Student: The target is SGNH hydrolase-type esterase domain-containing protein, with this sequence: MPLGGSITYGSKSSDGNGYRMPLCKLLAADGHAVEMLGSRRAGTMAQNRHEGWRGFRIDQLQAKVVQSVSRFSPDVITFNAGSNDCRQQYEIDTAGRRVRHLLEGLWAASPRTTIVLSTLVRSADEKAEEAVSRVNEQIWGISEELVAAGRKLVMVDMHVKALGLEHLADGTHPNDEGYAEMARIWYDGIKEAELKGFLL
The binder is a nanobody, numbered sequentially along the chain, and the first template is: QVQLQESGGGLVQAGGSLRLSCAASGSDVSDYDFGWYRQAPGKEREFVAGILSNGSTNYADSVKGRFTISRDNDTVYLQMNSLKPEDTAVYYCAALLSVTSWRAASRLYWGQGTQVTVSS

The predicted pose of the binder on its target:
């Protein structure tokens, strides 16, 4: 289940699929029977369900996505949220706690689910990027605590050189090449989850 | 960082056995989780078996009861028994450092692969 905001939705991709179609292709090439889950539909791909909510902050996602996860009980969530908090300069110092609270809500709704949690993609906007760095530090911090508590959590880093400013369509959302790179990063995280035995 | 070298692949008849080895070298090898993946022609890699740094093991359903993963210091082994033609693939060793620190993502390293061919 792809879960988050406008990047998860696939905003600024040429086909509306964002990272979701490249990721589905990588997993299908492994011989997996992939089912994309979520309460929403977007893009041209056949399996176009997702849990991306454009413009939503971490706190705004809670009610929408917890109910969806309870309904679908996904094997894996690809979780990317907090970019709108950074763009809006909204309570940046509490972002980590708000992410943790949301993740705990998702596991309460679906205890068997593995979450692949990402850091935020870089922003071309200087104030937003400063907030991205602070939010990413908090995301790493809560991830350490959740792993120590025995949660089915895998971390991936979307704030990497391979996702540079040239991979952004509008300084915020990835272009098609940026989305393909996100898909490879997600795929590696899912391989880690397999190795750890999270995917039974 | 770690470097991985697989060995022990080859040609074997169905019902036979092989033992694959993965020699790990580098810093902090004892902190790594290890696994075996395989890739058949025209397919991407699939999970075979994993051994965590705490000694816990897990297996794909297709190999359960036939394959055994084990570790001796810096060498990871895959004992493959009751081999079938469907087990024909390139077998890759993987090493994973699960990073829980605020500064780094998890690191997944791959070996070069070793060919296993199971004839009928």
């Amino acid at each position: 289940m792809p879960l988050g905001g406008s990047i998860t939705y696939g905003s600024k991709s040429s086909d509306g699929n964002g990272y979701r179609m490249p990721l589905c292709k990588l997993l299908a090439a492994d011989g997996h029977a992939v089912e994309m889950l979520g309460s929403r539909r977007a893009g041209t791909m056949a399996q176009n369900r997702h849990e991306g909510w454009r413009g939503f902050r971490i706190d705004q996602l809670q009610a929408k996505v917890v109910q969806s996860v309870s309904r679908f009980s996904p094997d894996v969530i690809t979780f990317n949220a907090g970019s709108n908090d950074c763009r809006q300069q909204y309570e940046i110092d509490t972002a980590g706690r708000r992410v943790r609270h949301l993740l705990e809500g998702l596991w309460a709704a679906s205890p068997r689910t593995t979450i692949v949690l990402s850091t935020l993609v870089r922003s071309a906007d200087e104030k937003a990027e400063e907030a991205v760095s602070r939010v990413n530090e908090q995301i790493w911090g809560i991830s350490e605590e959740l792993v120590a508590a025995g949660r089915k959590l895998v971390m991936v880093d979307m704030h990497v050189k391979a996702l540079g400013l040239e991979h952004l369509a509008d300084g915020t959302h990835p272009n098609d090449e940026g989305y393909a790179e996100m898909a490879r990063i997600w795929y590696d995280g899912i391989k880690e989850a397999e190795l750890k035995g999270f995917l039974l | 960082q770690v470097q991985l070298q697989e060995s022990g692949g080859g040609l074997v008849q169905a019902g036979g056995s092989l033992r694959l080895s993965c020699a790990a070298s580098g810093s902090d090898v004892s902190d790594y989780d290890f696994g075996w993946y395989r890739q058949a022609p025209g397919k991407e890699r699939e999970f075979v078996a994993g051994i965590l740094s705490n000694g816990s093991t897990n297996y794909a359903d297709s190999v359960k009861g036939r394959f055994t993963i084990s570790r001796d210091n810096d060498t990871v082994y895959l004992q493959m028994n009751s081999l079938k033609p469907e087990d024909t693939a390139v077998y890759y060793c993987a090493a994973l450092l699960s990073v829980t620190s605020w500064r780094a993502a998890s690191r997944l390293y791959w070996g070069q692969g070793t060919q296993v061919t199971v004839s009928s």
The structures and verdicts we discuss are computed, not measured, so whether any design really binds is unknown. In the first trial, Ala104Ser changes a CDR3 residue that only grazes the target's Trp140. Can Ala104Ser be regarded as beneficial for engagement of the target?

Tutor: No, it is predicted to be inconsequential, and the template stays as it is. Ser104 has no lasting contact with the target. The mutation adds a small polar group, but there was little contact to lose and the new hydroxyl finds no partner.

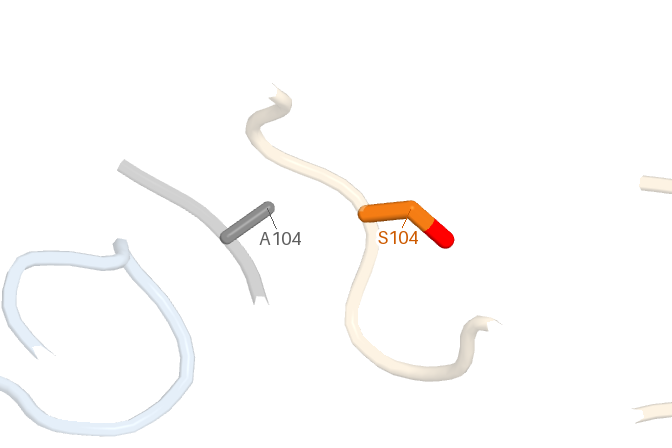
Close-up of Ala104Ser, with the old binder laid onto the new pose: old side chain gray, new one orange, and no target residue close enough to be drawn in blue. These views use one predicted model apiece and draw its polar contacts as dashes; the description keeps to bonds found in a majority of the models.

Student: The next trial pairs Leu52Glu in CDR2 with Trp102Tyr in CDR3. Leu52 packs against the target's Lys196, and Trp102 lightly touches its Trp140. Would you be able to tell me whether the pair damages the interface between this binder and the target?

Tutor: No, binding likely holds, by the prediction, and the template is unchanged. Glu52 still packs against Lys196, perhaps helped by their opposite charges. Tyr102 loses touch with the target, while the binder's Arg103 gains a salt bridge with the target's Glu137 and packs on Trp140. The contacts don't explain why those gains fail to lift the ranking.

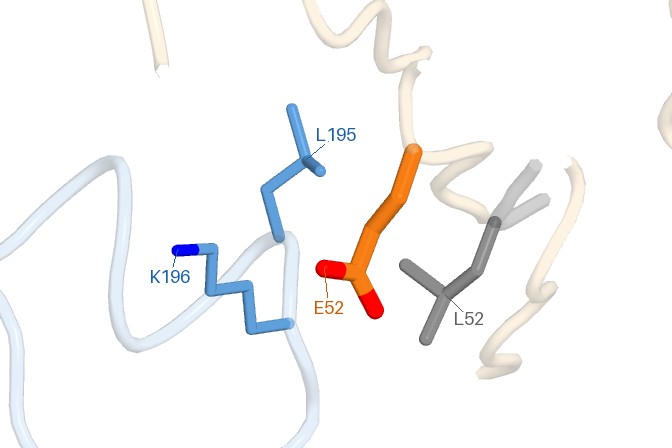
Close-up of Leu52Glu, with the target's Leu195 and Lys196 drawn.

Student: Now Ser101Gly and Leu108Gln, both in CDR3. Ser101 skims the target's Trp140, and Leu108 packs on its Lys191. I was wondering whether you might tell me if this double change makes the binder a weaker binder of the target.

Tutor: Yes, a much weaker binder, according to the prediction, so neither mutation is kept. The model doesn't settle on a reliable placement for the variant, which leaves no new contacts to read. Swapping nonpolar Leu108 for a polar side chain may cost packing against Lys191, but Ser101Gly changes at the same time, so the blame can't be assigned.

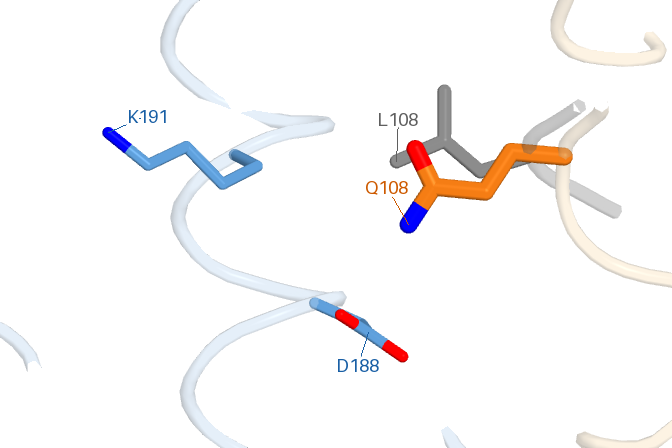
Close-up of Leu108Gln, with the variant laid onto the earlier design's pose and the target's Asp188 and Lys191 drawn.

Student: The following trial has a single mutation, Asn58Gly in CDR2. The Asn58 side chain hydrogen-bonds to the backbone of the target's Leu195 and packs on Gly197. Verdict on Asn58Gly?

Tutor: Detrimental, and by a large margin, in the predictions; Asn58 stays in the template. Again no trustworthy pose emerges. Because this mutation stands alone, the loss belongs to it. Glycine has no side chain to make that hydrogen bond or the packing, which is probably why the position suffers.

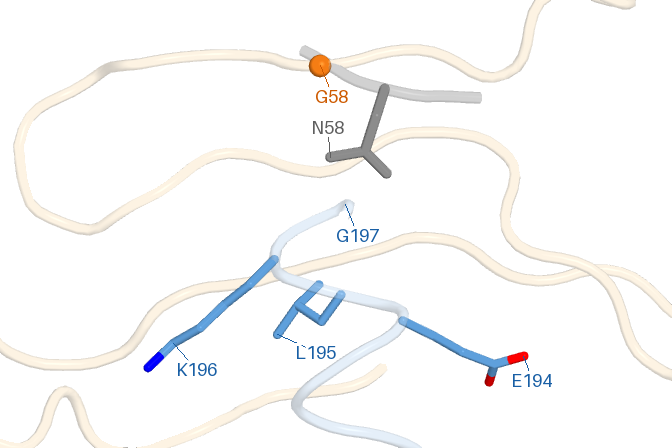
Close-up of Asn58Gly, with the target's Glu194, Leu195, Lys196 and Gly197 drawn.

Student: Leu52 comes up again, this time as Leu52Tyr, together with Thr100Lys in CDR3. Leu52 packs on the target's Lys196, and Thr100 has slight contact with Trp140 and Glu144. Is it true, as my colleague thinks, that this variant binds the target more poorly than the template? I would value your opinion.

Tutor: Yes, your colleague is right as far as the model goes, and the predicted drop is large. The template keeps Leu52 and Thr100. The variant's placement is too uncertain to show what Tyr52 or Lys100 would touch. Both new side chains are bigger than the old ones, so crowding is possible, but this trial can't say which one matters.

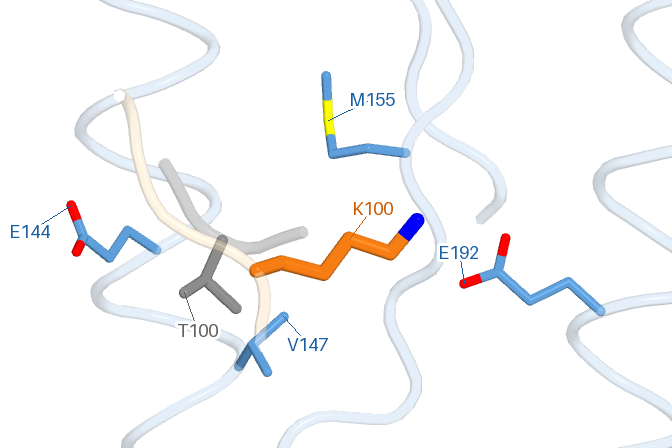
Close-up of Thr100Lys, with the variant laid onto the earlier design's pose and the target's Glu144, Val147, Met155 and Glu192 drawn.

Student: Next come two tryptophans, Asp33Trp in CDR1 and Leu52Trp in CDR2. Asp33 just reaches the target's Leu195 and Lys196, and Leu52 packs on Lys196. Can this pair be regarded as beneficial for engagement of the target?

Tutor: No, it is predicted to be strongly detrimental, and the template stands. The model finds no dependable arrangement for the pair. Two bulky aromatic rings arriving near the same target residues may not fit together, though the trial doesn't separate Trp33 from Trp52.

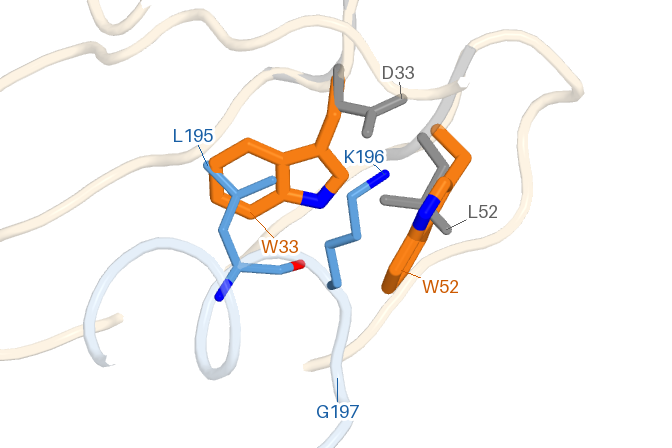
Close-up of Asp33Trp and Leu52Trp, with the variant laid onto the earlier design's pose and the target's Leu195, Lys196 and Gly197 drawn.

Student: Ser98Tyr and Ser106Leu both fall in CDR3. Ser98 hydrogen-bonds to the target's Glu192 and Lys196, and Ser106 also hydrogen-bonds to Glu192. Would you be able to tell me whether these mutations damage the interface?

Tutor: Yes, binding likely suffers, and the predicted loss is large, so both serines remain. There is no reliable pose from which to read new contacts. Leu106 can't hydrogen-bond through its side chain, and Tyr98 is far larger than serine; either could disturb the area around Glu192, and the trial leaves the two entangled.

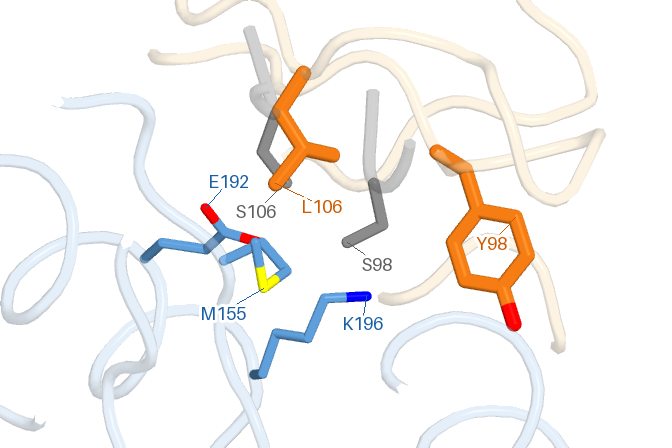
Close-up of Ser98Tyr and Ser106Leu, with the variant laid onto the earlier design's pose and the target's Met155, Glu192 and Lys196 drawn.

Student: The next trial joins Phe34Met in CDR1 to Trp102Pro in CDR3. Phe34 makes only marginal contact with the target's Leu195, as Trp102 does with Trp140. I was wondering whether you might tell me if this makes the binder weaker.

Tutor: Not weaker, just equivalent, by the prediction, and the template carries on unaltered. Met34 has the same marginal contact with Leu195. Pro102 now packs properly on Trp140, a match of nonpolar surfaces, but Ser106 loses its hydrogen bond to the target's Glu192. The gain and the loss may offset each other.

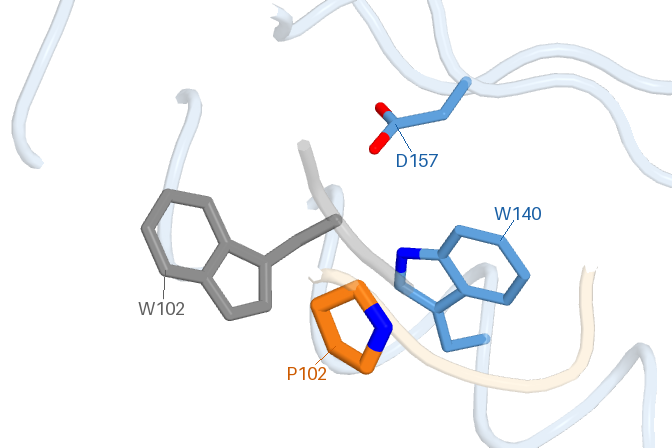
Close-up of Trp102Pro, with the old binder laid onto the new pose and the target's Trp140 and Asp157 drawn.

Student: Position 34 alone changes in this trial, to arginine. The template's Phe34 still has only that faint contact with the target's Leu195. Verdict on Phe34Arg?

Tutor: Neutral, in the predictions, and Phe34 stays. Arg34 touches Leu195 as faintly as phenylalanine did. Even a switch from an aromatic ring to a positive charge leaves the ranking about level, which suggests that this side chain has little to do with the target.

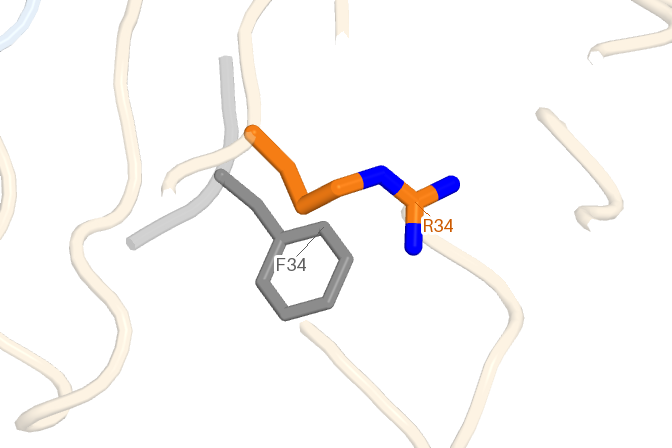
Close-up of Phe34Arg, with no target residue close enough to be drawn.

Student: And Phe34Leu, at the same spot beside the target's Leu195? Is it true, as my colleague thinks, that this variant binds the target more poorly than the template?

Tutor: No, binding is predicted to be comparable, and the template doesn't change. Leu34 keeps the same slight contact with Leu195. Ser106 loses its hydrogen bond to the target's Glu192, yet the ranking holds, so that bond may count for little in the model.

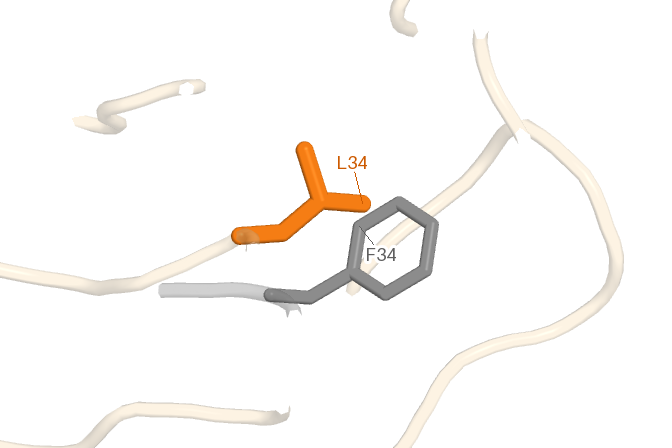
Close-up of Phe34Leu, with no target residue close enough to be drawn.

Student: Back in CDR3, Ser98Lys comes with Ala105Trp. Ser98 hydrogen-bonds to the target's Glu192 and Lys196, while Ala105 has no steady contact. Can the pair be regarded as beneficial for engagement of the target?

Tutor: No, it is predicted to be detrimental, and the template keeps Ser98 and Ala105. Lys98 only grazes Glu192 and Lys196, Trp105 only grazes the target's Asp157, and the binder's Tyr37 loses its hydrogen bond to the backbone of Lys191. Lys98 might attract Glu192, but it carries the same charge as Lys196, which may work against it. Trp105's share is unknown.

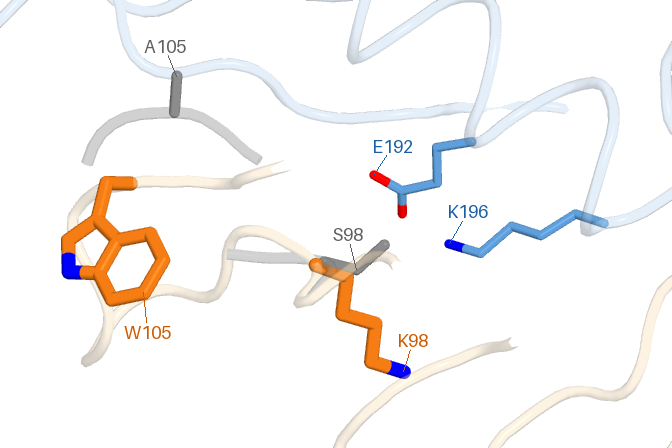
Close-up of Ser98Lys and Ala105Trp, with the old binder laid onto the new pose and the target's Glu192 and Lys196 drawn.

Student: Now Asn58Gln in CDR2 with Ala105Arg in CDR3. Asn58 hydrogen-bonds to the backbone of the target's Leu195 and packs on Gly197; Ala105 still has no steady contact. Would you be able to tell me whether this pair damages the interface?

Tutor: Yes, binding likely suffers, and heavily, by the prediction; neither mutation is adopted. No pose is firm enough to read. Glutamine keeps the amide but is longer than asparagine, so the length of the side chain may matter at position 58. Arg105 arrives at the same time, however, and could share the blame.

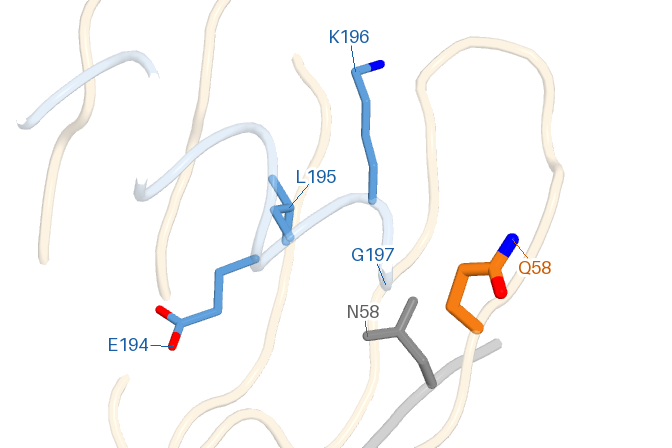
Close-up of Asn58Gln, with the target's Glu194, Leu195, Lys196 and Gly197 drawn.

Student: Thr100Lys returns, now with Ala104Val, both in CDR3. Thr100 lightly touches the target's Trp140 and Glu144, and Ala104 lightly touches Trp140. I was wondering whether you might tell me if this change makes the binder weaker.

Tutor: Not weaker, just equivalent, in the model's estimate, so the template remains. Lys100 packs on Glu144, where opposite charges suit each other, and Val104 has no steady contact. Around the target's Glu192, Arg107 of the binder gains a salt bridge while Ser98 and Ser106 lose their hydrogen bonds, which looks like a trade. Since Lys100 is tolerated here, Tyr52 becomes the likelier culprit in the earlier pairing, though that isn't proven.

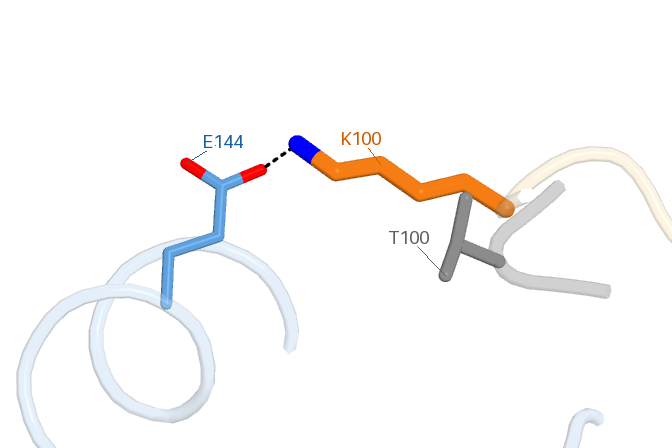
Close-up of Thr100Lys, with the old binder laid onto the new pose and the target's Glu144 drawn.

Student: This trial puts Trp102Pro beside Arg103Gly in CDR3. Trp102 barely meets the target's Trp140, and Arg103 has no steady contact. Verdict on the pair?

Tutor: Beneficial, by the prediction, and both mutations enter the template. Pro102 packs on Trp140, and the backbone of Gly103 hydrogen-bonds to the target's Asp157. Proline's nonpolar surface probably suits the tryptophan. Pro102 alongside Met34 only matched the template earlier, so Gly103 or the pairing may matter, but no trial isolates either.

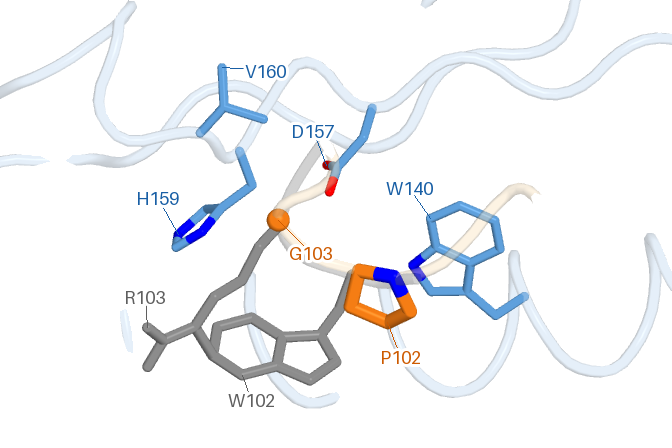
Close-up of Trp102Pro and Arg103Gly, with the old binder laid onto the new pose and the target's Trp140, Asp157, His159 and Val160 drawn.

Student: On that new template, Asp33Ile changes CDR1. Asp33 now packs on the target's Leu195. Is it true, as my colleague thinks, that the Asp33Ile variant binds the target more poorly than the template?

Tutor: No, it is predicted to bind much more strongly, and Ile33 joins Pro102 and Gly103 in the template. Ile33 packs on both Leu195 and Lys196, and the binder's Tyr37 now packs on Leu195 too. The mutation is alone, so the gain is its own. A nonpolar side chain probably suits Leu195 better than a charged one. Trp33 is nonpolar as well, but it was tried only with Trp52, so its failure may reflect size or its partner.

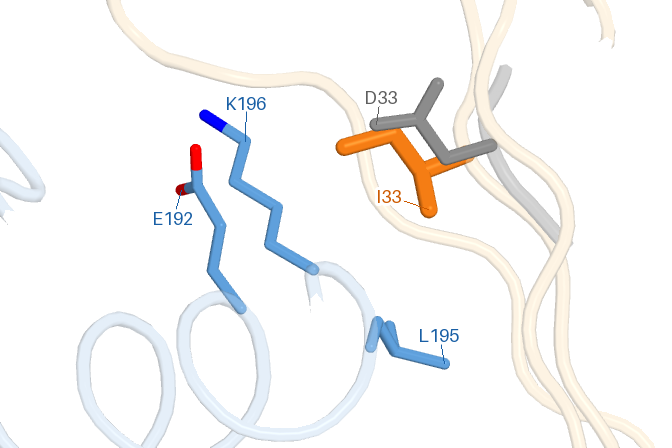
Close-up of Asp33Ile, with the target's Glu192, Leu195 and Lys196 drawn.

Student: Then comes Tyr59Met, at the end of CDR2, where Tyr59 has a slight contact with the target's Leu200. Can Tyr59Met be regarded as beneficial for engagement of the target?

Tutor: No, it is predicted to be inconsequential, and Tyr59 stays. Met59 has the same slight contact with Leu200. The binder's Trp110 stops packing on the target's Lys191, without a visible cost in the ranking. With so little contact before or after, the aromatic ring seems to matter little here.

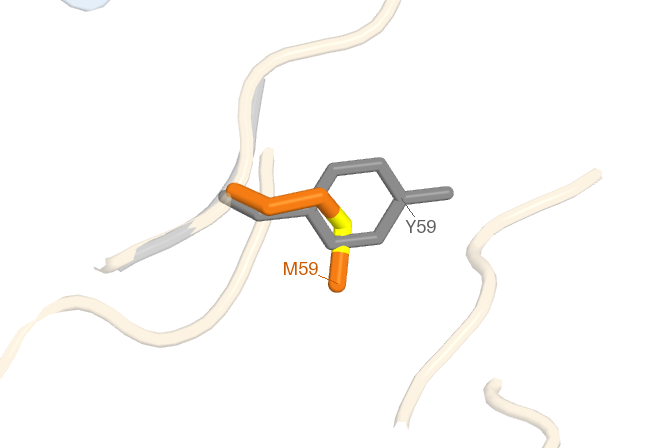
Close-up of Tyr59Met, with no target residue close enough to be drawn.

Student: Two glycines follow in CDR3, Ser98Gly and Ser101Gly. Ser98 hydrogen-bonds to the target's Glu192, and Ser101 grazes Trp140. Would you be able to tell me whether they damage the interface?

Tutor: Yes, binding likely suffers, by the prediction, and the template keeps both serines. Gly98 only skims Glu192, and Gly101 touches Trp140 and Asp157 lightly. Ile33 no longer packs on Lys196, nor Trp110 on Lys191. Glycine lacks the hydroxyl that serine offers Glu192, a probable part of the loss, though Ser101Gly may contribute.

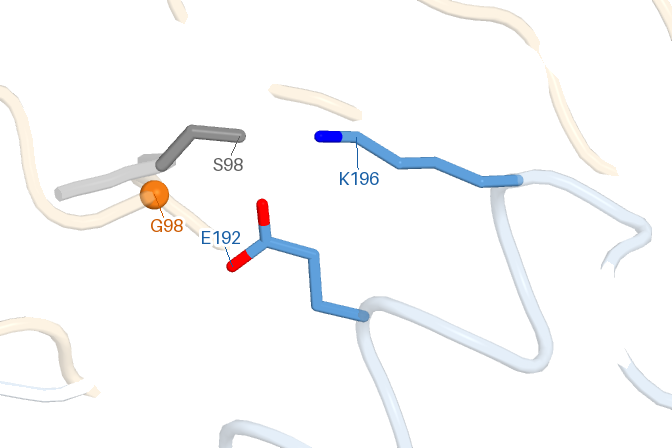
Close-up of Ser98Gly, with the target's Glu192 and Lys196 drawn.

Student: Which design is the overall best, then?

Tutor: It is the template with Asp33Ile, Trp102Pro and Arg103Gly, predicted to be far better than the starting design: QVQLQESGGGLVQAGGSLRLSCAASGSDVSDYIFGWYRQAPGKEREFVAGILSNGSTNYADSVKGRFTISRDNDTVYLQMNSLKPEDTAVYYCAALLSVTSPGAASRLYWGQGTQVTVSS

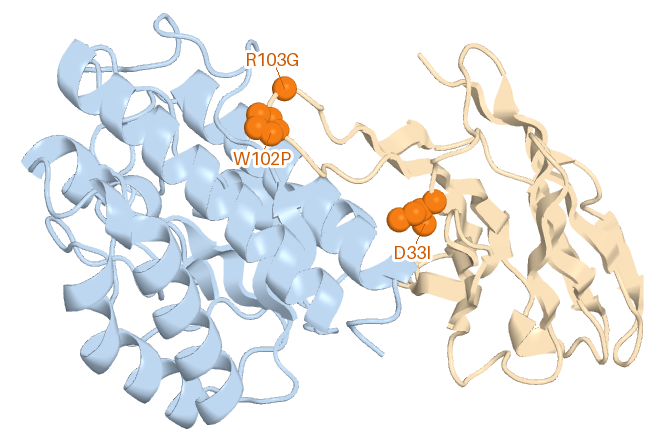
The whole final complex, with the target in pale blue, the binder in pale orange, and the side chains that differ from the start as orange spheres.

Student: What does this target want from a binder?

Tutor: The predictions favor a binder that covers the target's helix from Lys191 to Lys196 and the nearby Gly197, with CDR3 reaching Trp140 and Asp157. Position 33 wants a medium-sized nonpolar side chain such as isoleucine against Leu195 and Lys196. Position 58 wants asparagine: glycine fails alone, and glutamine fails in company. At position 98, serine, small and able to hydrogen-bond to Glu192, outranks every replacement tried, though each came with a second mutation.

Proline at 102 with glycine at 103 is favored as a pair. Leucine at 52 packs on Lys196; glutamate is tolerated there, while tyrosine and tryptophan appear only in failing pairs, so large aromatics are a risk. Leu108 is best kept nonpolar, with the same doubt, since its one replacement was also paired. Positions 34 and 59 are forgiving and offer little to gain.

In the final model, the framework contributes too: Arg45 forms a salt bridge with the target's Asp30, and Phe47 packs on Glu194, Leu195 and Leu200. No trial changes either, so keeping them is a sensible default rather than a tested lesson.